The target was 6-carboxytetrahydropterin synthase QueD from Pseudonocardia sp. ICBG1293.

Target sequence: MAVDDDMTCIQPEAFPVTSEHTHSPAAITEIAKRWTFDAAHHLPDHQGKCRRLHGHTYSVEVTVQGAVQPIRHRSDDGMVIDFGELSTIWKTEVEPLLDHQDLNDTVGSRGCWPTTAENLAHWIGETFTTHGVAVAAVSVWETPTSRATAHWNPL

Starting minibinder sequence: VDYDAKRFEKRVVRFLRELFKKYKDYLKDTSVPFEDMDTGKTYDFNFSKVEKGDEDDIEVEAKVR

Predicted starting complex, target first:
């Protein structure tokens, strides 16, 4: 019986894992997208003027980190995630609850209580995460000089 | 042309009218502060009912702080 299986020619090392990447496999790239919305809210236990209903134009920045997709002849070639996907999630899952809303009534009953910039940042990031986005950070501005940022992956 | 009225109609005045409709018993004769992120200015919006014809009309007046 001369059937020795001396041919172990199928080896993992003959198929390099890195052949599909446009960048180093260890490279991490950050992208971000911004939106604005107008809303009203109040902080029920505030000792000052924020206890009364008041409004802001908010600015929001969602930051996503990940590997750049390799060339596969798909819509997301060379991207961390398609910016259009972020826009779709914003428009369908986030914006309807924030823009032109009383936040205490919309997101305040959905785990964003009290409706501070900090809690909004967390709520927005959790919403994107639930839809499969690897969120790194969310920043929320209530004024040009007042920002809260929530982080999911420490830098 | 009233720059303040035009500026806020697309974003803010329309929103505040809808808010007033929702909360009219609580917002009557009140002022709602609104901070415009683009300019950094705070506006005080005052609501009043004006009877014009046979139904409610809502006037919203904005004053810069």
């Amino acid at each position: 019986m001369a059937v020795d299986d001396d041919m172990t020619c199928i080896q993992p090392e003959a198929f390099p894992v890195t052949s599909e990447h446009t960048h180093s496999p260890a490279a991490i790239t950050e992208i971000a997208k911004r939106w604005t919305f107008d809303a009203a809210h109040h902080l029920p236990d505030h000792q000052g003027k924020c206890r009364r209903l008041h409004g802001h134009t908010y600015s929001v920045e969602v930051t996503v980190q990940g590997a750049v997709q390799p060339i596969r002849h798909r819509s997301d070639d060379g991207m961390v995630i398609d910016f259009g996907e972020l826009s779709t999630i914003w428009k369908t899952e986030v914006e309807p609850l924030l823009d032109h809303q009383d936040l205490n009534d919309t997101v305040g009953s959905r785990g964003c209580w009290p409706t501070t910039a900090e809690n909004l940042a967390h709520w927005i990031g959790e919403t994107f995460t639930t839809h499969g986005v690897a969120v790194a950070a969310v920043s929320v501005w209530e004024t040009p000089t007042s920002r809260a940022t929530a982080h999911w992956n420490p830098l | 042309v009233d720059y303040d009225a035009k500026r806020f109609e697309k974003r803010v005045v329309r929103f505040l009218r809808e808010l007033f409709k929702k909360y009219k018993d609580y917002l009557k004769d009140t002022s709602v502060p609104f901070e415009d992120m683009d300019t950094g200015k705070t506006y005080d919006f005052n609501f009043s009912k004006v009877e014009k014809g046979d139904e409610d009309d809502i006037e919203v007046e904005a004053k810069v702080r």

All structures and binding outcomes described here were computational predictions, not measurements.

The first variant carried R11K, in the binder's first helix, and Y23M, in a loop. The starting design had no reliable placement on the target, so neither original residue had assignable contacts. The variant was predicted to bind less strongly than the start, which remained the incumbent. Its placement was also uncertain, leaving the decline unexplained.

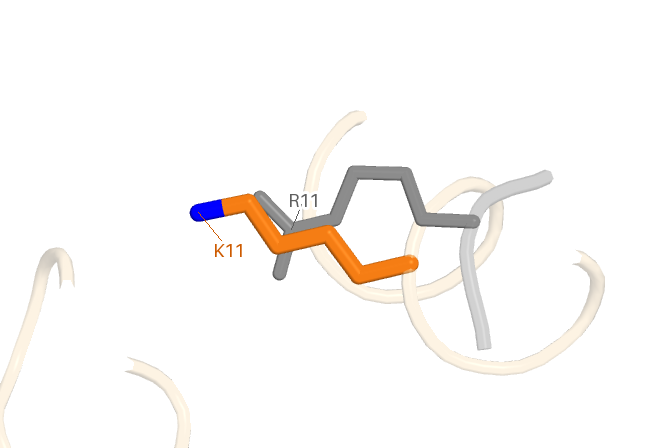
R11K, with the old binder overlaid on the new pose and no target residue near enough to draw; close-ups show old side chains in gray, new ones in orange and target residues in blue. In every panel, a dashed line is a polar contact in that particular model; the text counts only contacts that most of the models share.

F15L/F34E/E35M changed one helix position and two in the first strand, again without known contacts. Swapping these in gave a weaker predicted binder. No dependable binding mode emerged to suggest why.

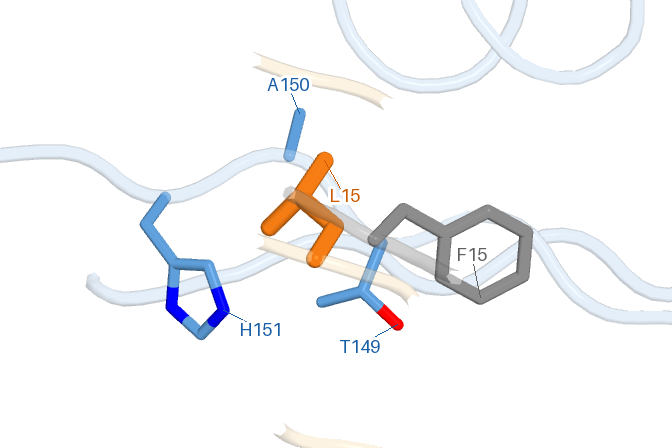
F15L, with the old binder overlaid on the new pose, near target T149, A150 and H151.

E35Q alone replaced the strand glutamate with its neutral amide counterpart. With it in place, the binder was predicted to outperform the start, and it became the incumbent. A well-defined complex appeared, in which Q35 formed backbone-to-backbone hydrogen bonds with target G55 and T57 and also hydrogen-bonded to H56. Removing a negative charge while keeping a polar side chain may have helped the binder strand pair with the target strand.

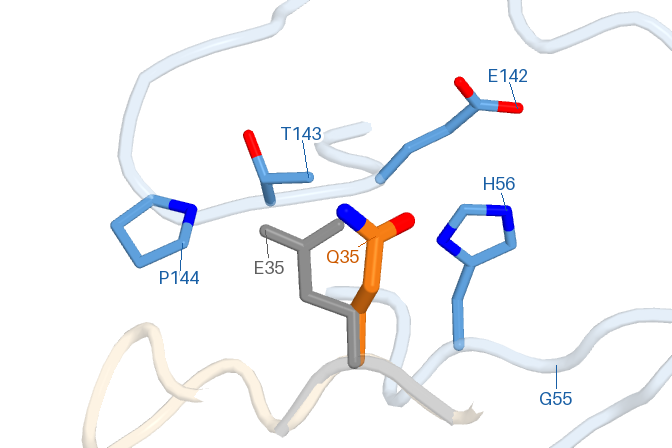
E35Q with target G55, H56, E142, T143 and P144.

In V12L/F34P, the helix valine had grazed target D38, while the phenylalanine had rested against D38, G55, H56 and T57. The variant was predicted to bind far less strongly than the incumbent, and its placement became uncertain. Proline lacks a backbone NH and fits poorly in strands, so it may have disrupted the pairing, although V12L could have contributed.

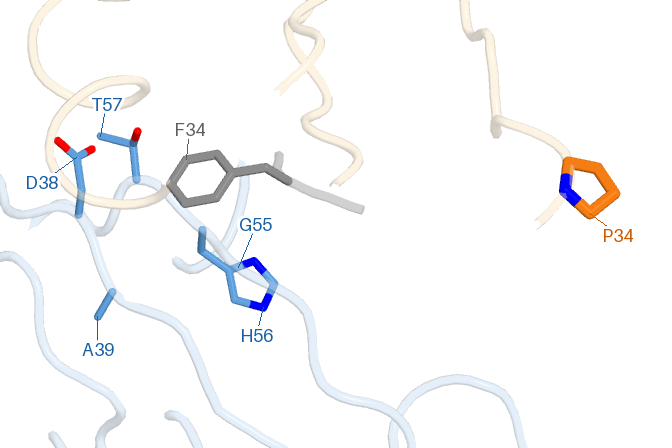
F34P overlaid on the earlier design's pose, with target D38, A39 and G55 to T57.

F8M/F34L altered the same strand position and a helix residue that had lightly touched target T57. Introducing the pair weakened predicted binding, and no reliable complex remained. Leucine may have covered the target strand less well than a flat ring, but its effect was not isolated.

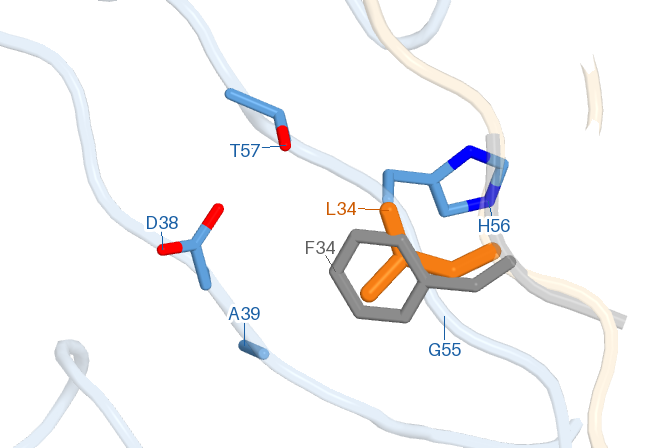
F34L with target D38, A39 and G55 to T57.

R11L/K22L/S31D removed two helix salt bridges, from R11 to target D38 and from K22 to target D105, along with a strand serine that brushed target R52. With these substitutions, the binder fell far below the incumbent in the predictions and had no settled position. Losing positive partners for two target aspartates was a plausible cause.

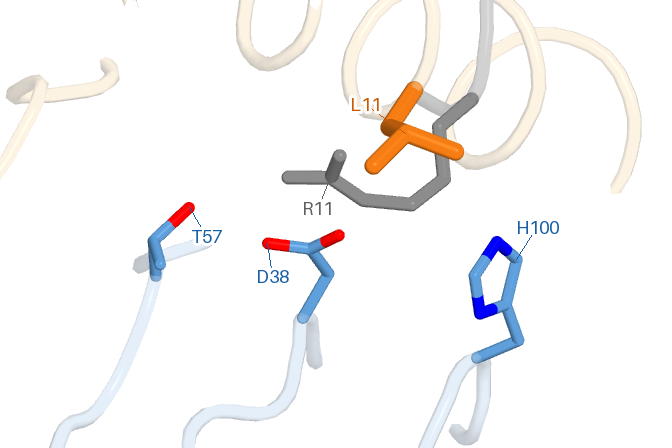
R11L with target D38, T57 and H100.

F34H alone put a smaller, polar ring where phenylalanine had lain across target D38 and G55 to T57. The variant was predicted to bind far less strongly than the incumbent, and could not be placed with confidence. At this stage, the interface apparently depended on the phenylalanine's nonpolar packing.

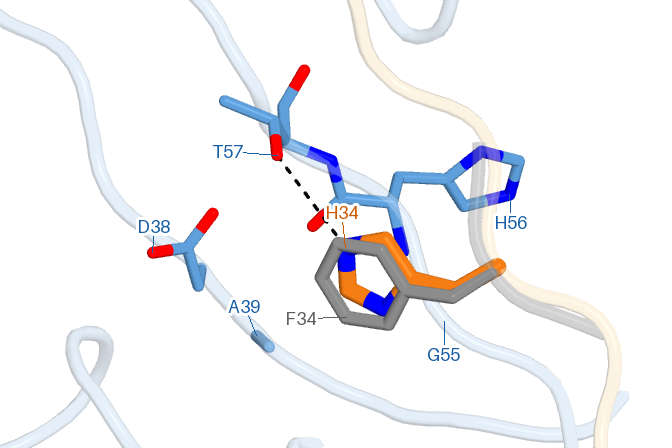
F34H with target D38, A39 and G55 to T57.

Y23F/F34L paired the strand leucine with removal of the hydroxyl from Y23, which had hydrogen-bonded to target D102 and D105. The exchange produced a much weaker predicted binder with no defined docking. A phenylalanine side chain cannot donate hydrogen bonds to aspartates, which may have compounded any packing lost at position 34.

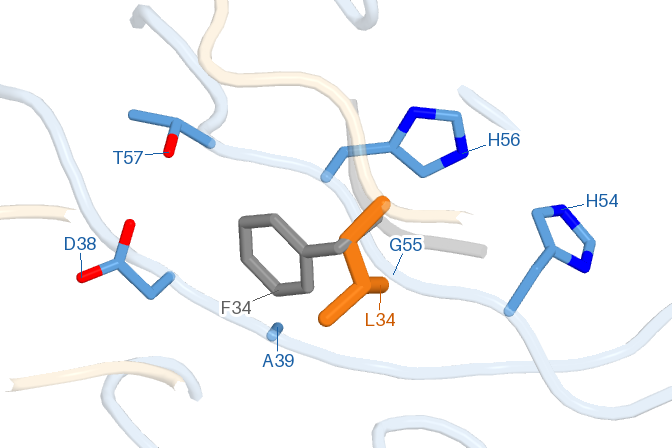
F34L overlaid on the earlier design's pose, with target D38, A39 and H54 to T57.

K22E/T30R/Q35M reversed the charge facing target D105, changed a loop threonine without lasting contacts, and replaced the glutamine bonded to target G55, H56 and T57. So modified, the binder was predicted to underperform the incumbent, and its position was unresolved. Repulsion from D105 and loss of the glutamine amide were both possible causes.

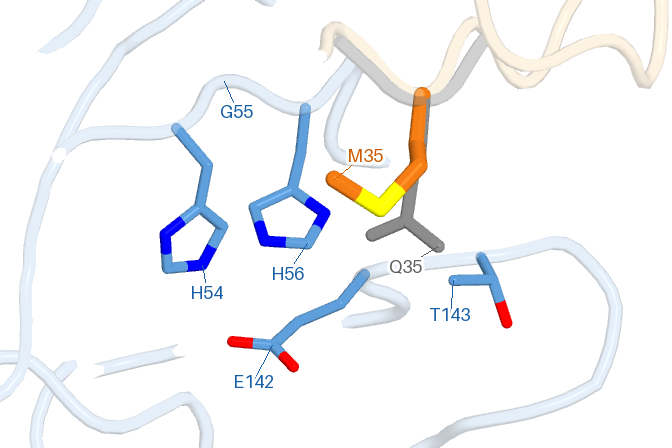
Q35M with target H54 to H56, E142 and T143.

R11Y/R14K changed two helix arginines: R11 had packed and formed a salt bridge with target D38, whereas R14 had no persistent partner. The variant was expected to bind less strongly than the incumbent and lacked a dependable placement. As with R11L, losing the charge opposite D38 may have mattered, though neither variant tested this alone.

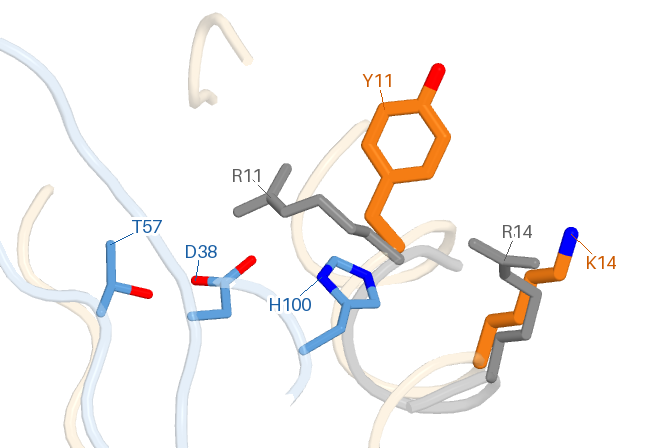
R11Y/R14K with target D38, T57 and H100.

Y23K/M37L altered two loop residues. Y23 had hydrogen-bonded to target D102 and D105, and M37 had lain across target T57 to S59 and W141 to P144. Swapping in the pair gave a stronger predicted binder, which became the incumbent. K23 formed salt bridges with both aspartates, while L37 kept a smaller footprint on T57, S59, T143 and P144. Binder K22 gained a hydrogen bond to target Q101, and R11 no longer packed against D38. Charge complementarity at position 23 was a likely benefit, but could not be separated from the leucine's contribution.

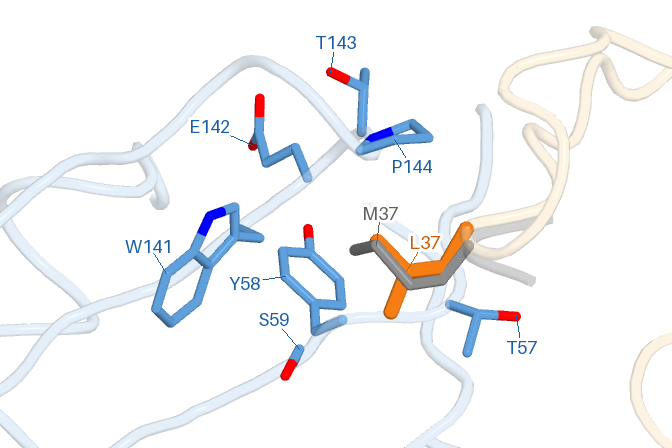
M37L with target T57 to S59 and W141 to P144.

E9V/L16M/Y26E changed two helix positions and one loop position, none in sustained contact with the target. With all three in place, the binder was predicted to outperform the incumbent and replaced it. The new residues also stayed clear of the target. Elsewhere, binder E18 gained a hydrogen bond to target H100, V32 packed against L53 and L37 against W141, while L19 lost its packing with D102. The benefit was probably indirect, perhaps through a small adjustment of the binder's fold.

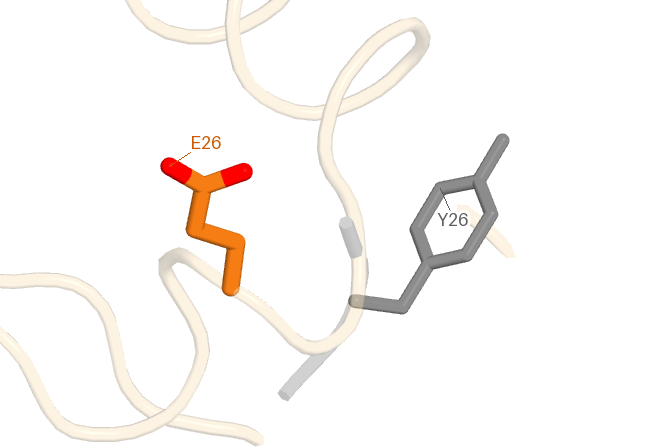
Y26E, with the old binder overlaid on the new pose and no target residue near enough to draw.

E18D/V32R shortened the helix glutamate that packed and hydrogen-bonded with target H100, and replaced the strand valine lying against target L53 and H54. The variant was predicted to bind far less strongly than the incumbent, and the complex became ill-defined. Aspartate may have fallen short of H100, and a long, charged arginine probably suited the L53 surface poorly.

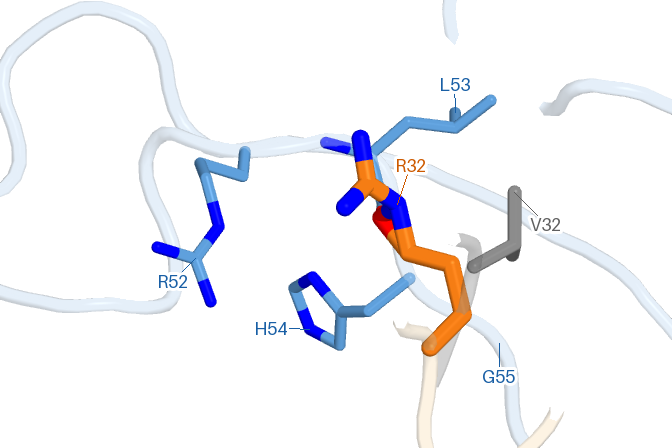
V32R with target R52 to G55.

F20Y/I58V made conservative changes in the first helix and third strand, at positions with no regular target contact. Introducing them strengthened predicted binding, and this variant became the incumbent. Neither new residue engaged the target, so the contacts did not explain the gain.

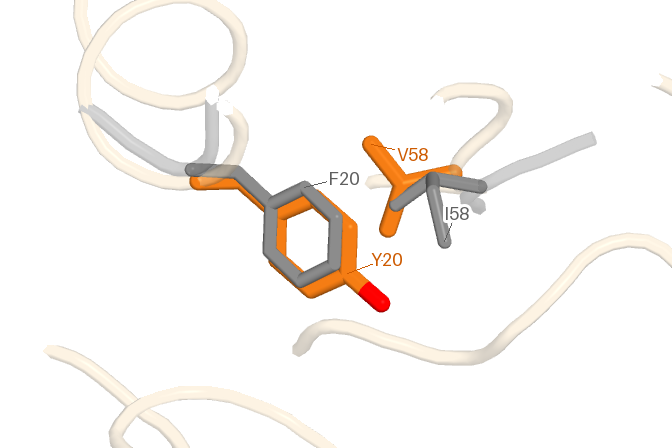
F20Y/I58V, with no target residue near enough to draw.

D36S/E51D altered a first-strand aspartate and a loop glutamate, both without stable target partners. With this pair, the binder roughly matched the incumbent in the predictions and was not carried forward. S36 grazed target P144 while L37 lost its packing there, apparently an exchange of little consequence.

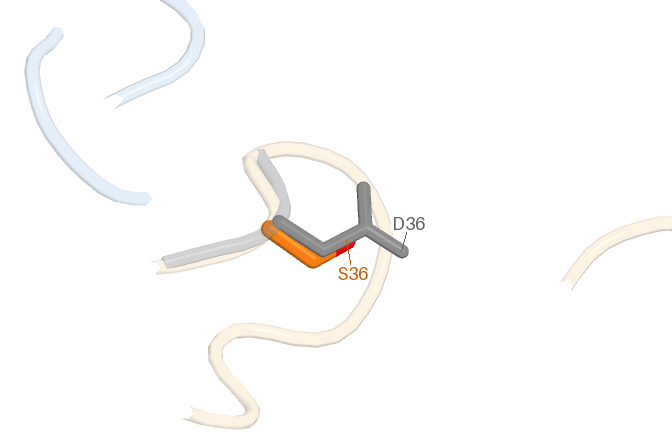
D36S, with no target residue near enough to draw.

D36S/E55L combined the same serine with a change to another loop glutamate that had not engaged the target. The variant was predicted to bind far less strongly than the incumbent. S36 again grazed target P144, and L55 made no lasting contact. Binder L19 and L27 gained packing on target L53, but E18 lost its packing on H100, F34 its packing on T57, and K22 its hydrogen bond to Q101. Because D36S had been tolerated alongside E51D, suspicion fell on E55L, which may have shifted the interface indirectly.

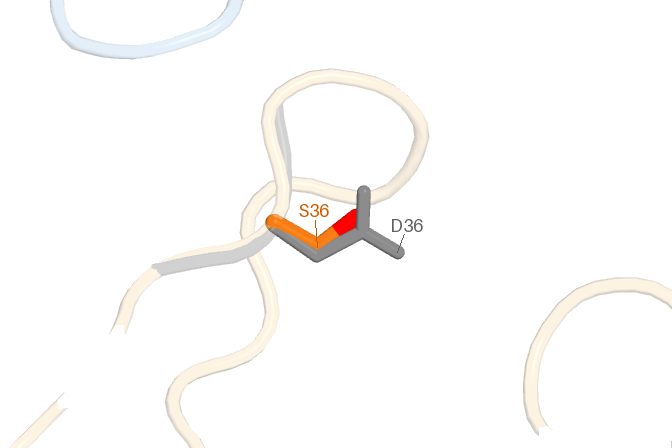
D36S from the D36S/E55L variant, with no target residue near enough to draw.

D2S/D29G removed two loop aspartates that had no steady hold on the target. The exchange left predicted binding about level with the incumbent, which was retained. Neither replacement picked up a contact, consistent with positions outside the interface.

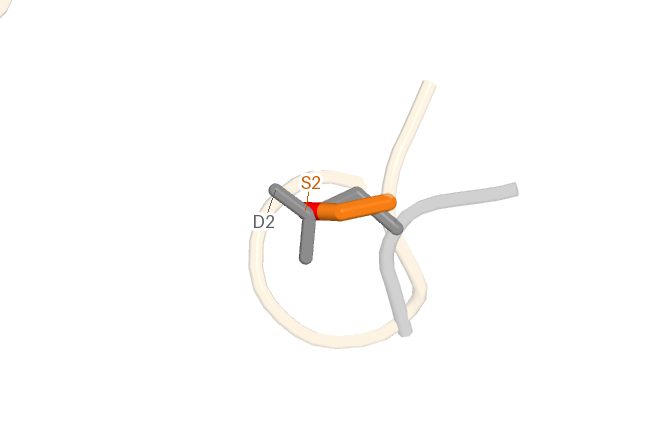
D2S, with no target residue near enough to draw.

D2S/K28A paired that serine with removal of a loop lysine, likewise without a target partner. With both in place, the binder was again expected to match the incumbent and was not adopted. The new residues remained unengaged, suggesting that these loop charges mattered little.

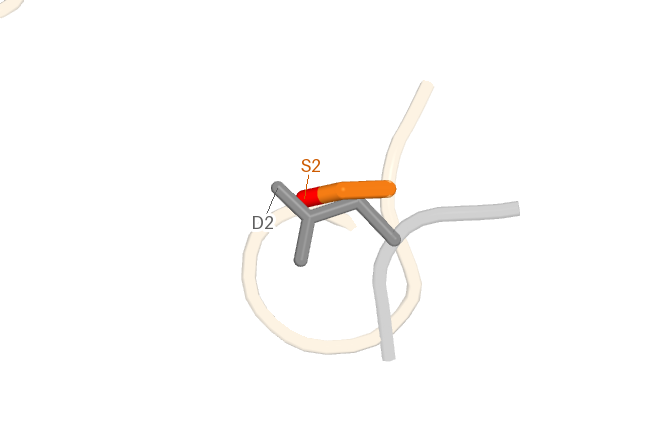
D2S from the D2S/K28A variant, with no target residue near enough to draw.

S31T/F34H/D57E changed the phenylalanine lying on target D38 and G55 to T57, plus a strand serine and a loop aspartate without persistent contacts. The variant was predicted to bind about as strongly as the incumbent, which stayed in place. H34 packed against D38, G55 and H56, and hydrogen-bonded to D38, T57 and the backbone of H56 and T57. Binder K22 gained a hydrogen bond to the target H100 backbone, while F15 lost packing on Q101 and L37 on P144. F34H alone had been very damaging in the earlier predictions, so the improved background or the accompanying substitutions may have allowed polar bonds to stand in for nonpolar packing.

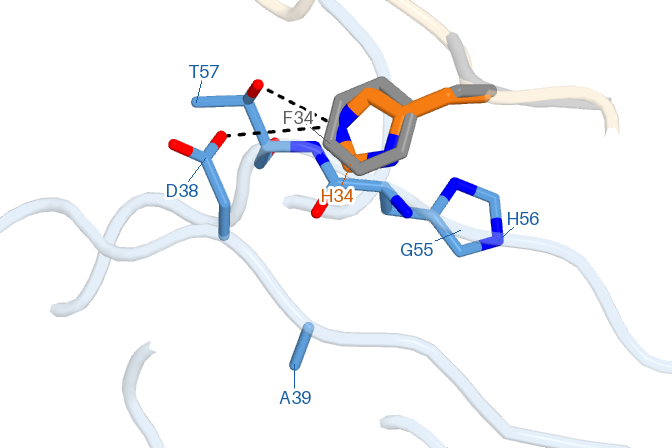
F34H from the S31T/F34H/D57E variant, with target D38, A39 and G55 to T57.

The best design overall carried E9V/L16M/F20Y/Y23K/Y26E/E35Q/M37L/I58V. It was predicted to bind far better than the start, with a confidently modelled interface.

Final sequence: VDYDAKRFVKRVVRFMRELYKKKKDELKDTSVPFQDLDTGKTYDFNFSKVEKGDEDDVEVEAKVR

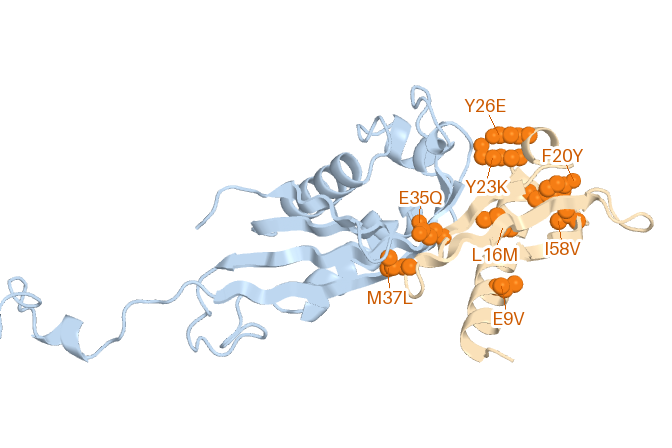
The final complex, with the target in pale blue, the binder in pale orange and side chains differing from the start as orange spheres.

The predictions favored a binder strand paired with the target's, through backbone hydrogen bonds from binder P33 to target G55 and from Q35 to G55 and T57. Neutral, polar glutamine was preferred to glutamate at position 35. Around it, the interface used a small hydrophobic residue at 32 against target L53 and H54, a flat ring at 34 over D38 and G55 to T57, and an aliphatic residue at 37 against T57, S59, W141, T143 and P144. Phenylalanine was the safer ring, as histidine was tolerated in only one setting.

On the helix and adjoining loop, the predictions favored positive side chains opposite the target's aspartates, with binder R11 facing D38 and K23 facing D102 and D105. Binder F15 supplied aromatic packing on target D38 to A40, H100 and Q101, while the long polar side chains of E18 and K22 reached H100 and Q101, respectively.

Disfavored variants included those with proline or leucine at binder position 34, arginine at 32, a shortened acid at 18, or no positive charge at 11 or 22, although each of these came with other substitutions. Positions away from the target also called for care, since changes there accompanied both predicted gains and a large predicted loss.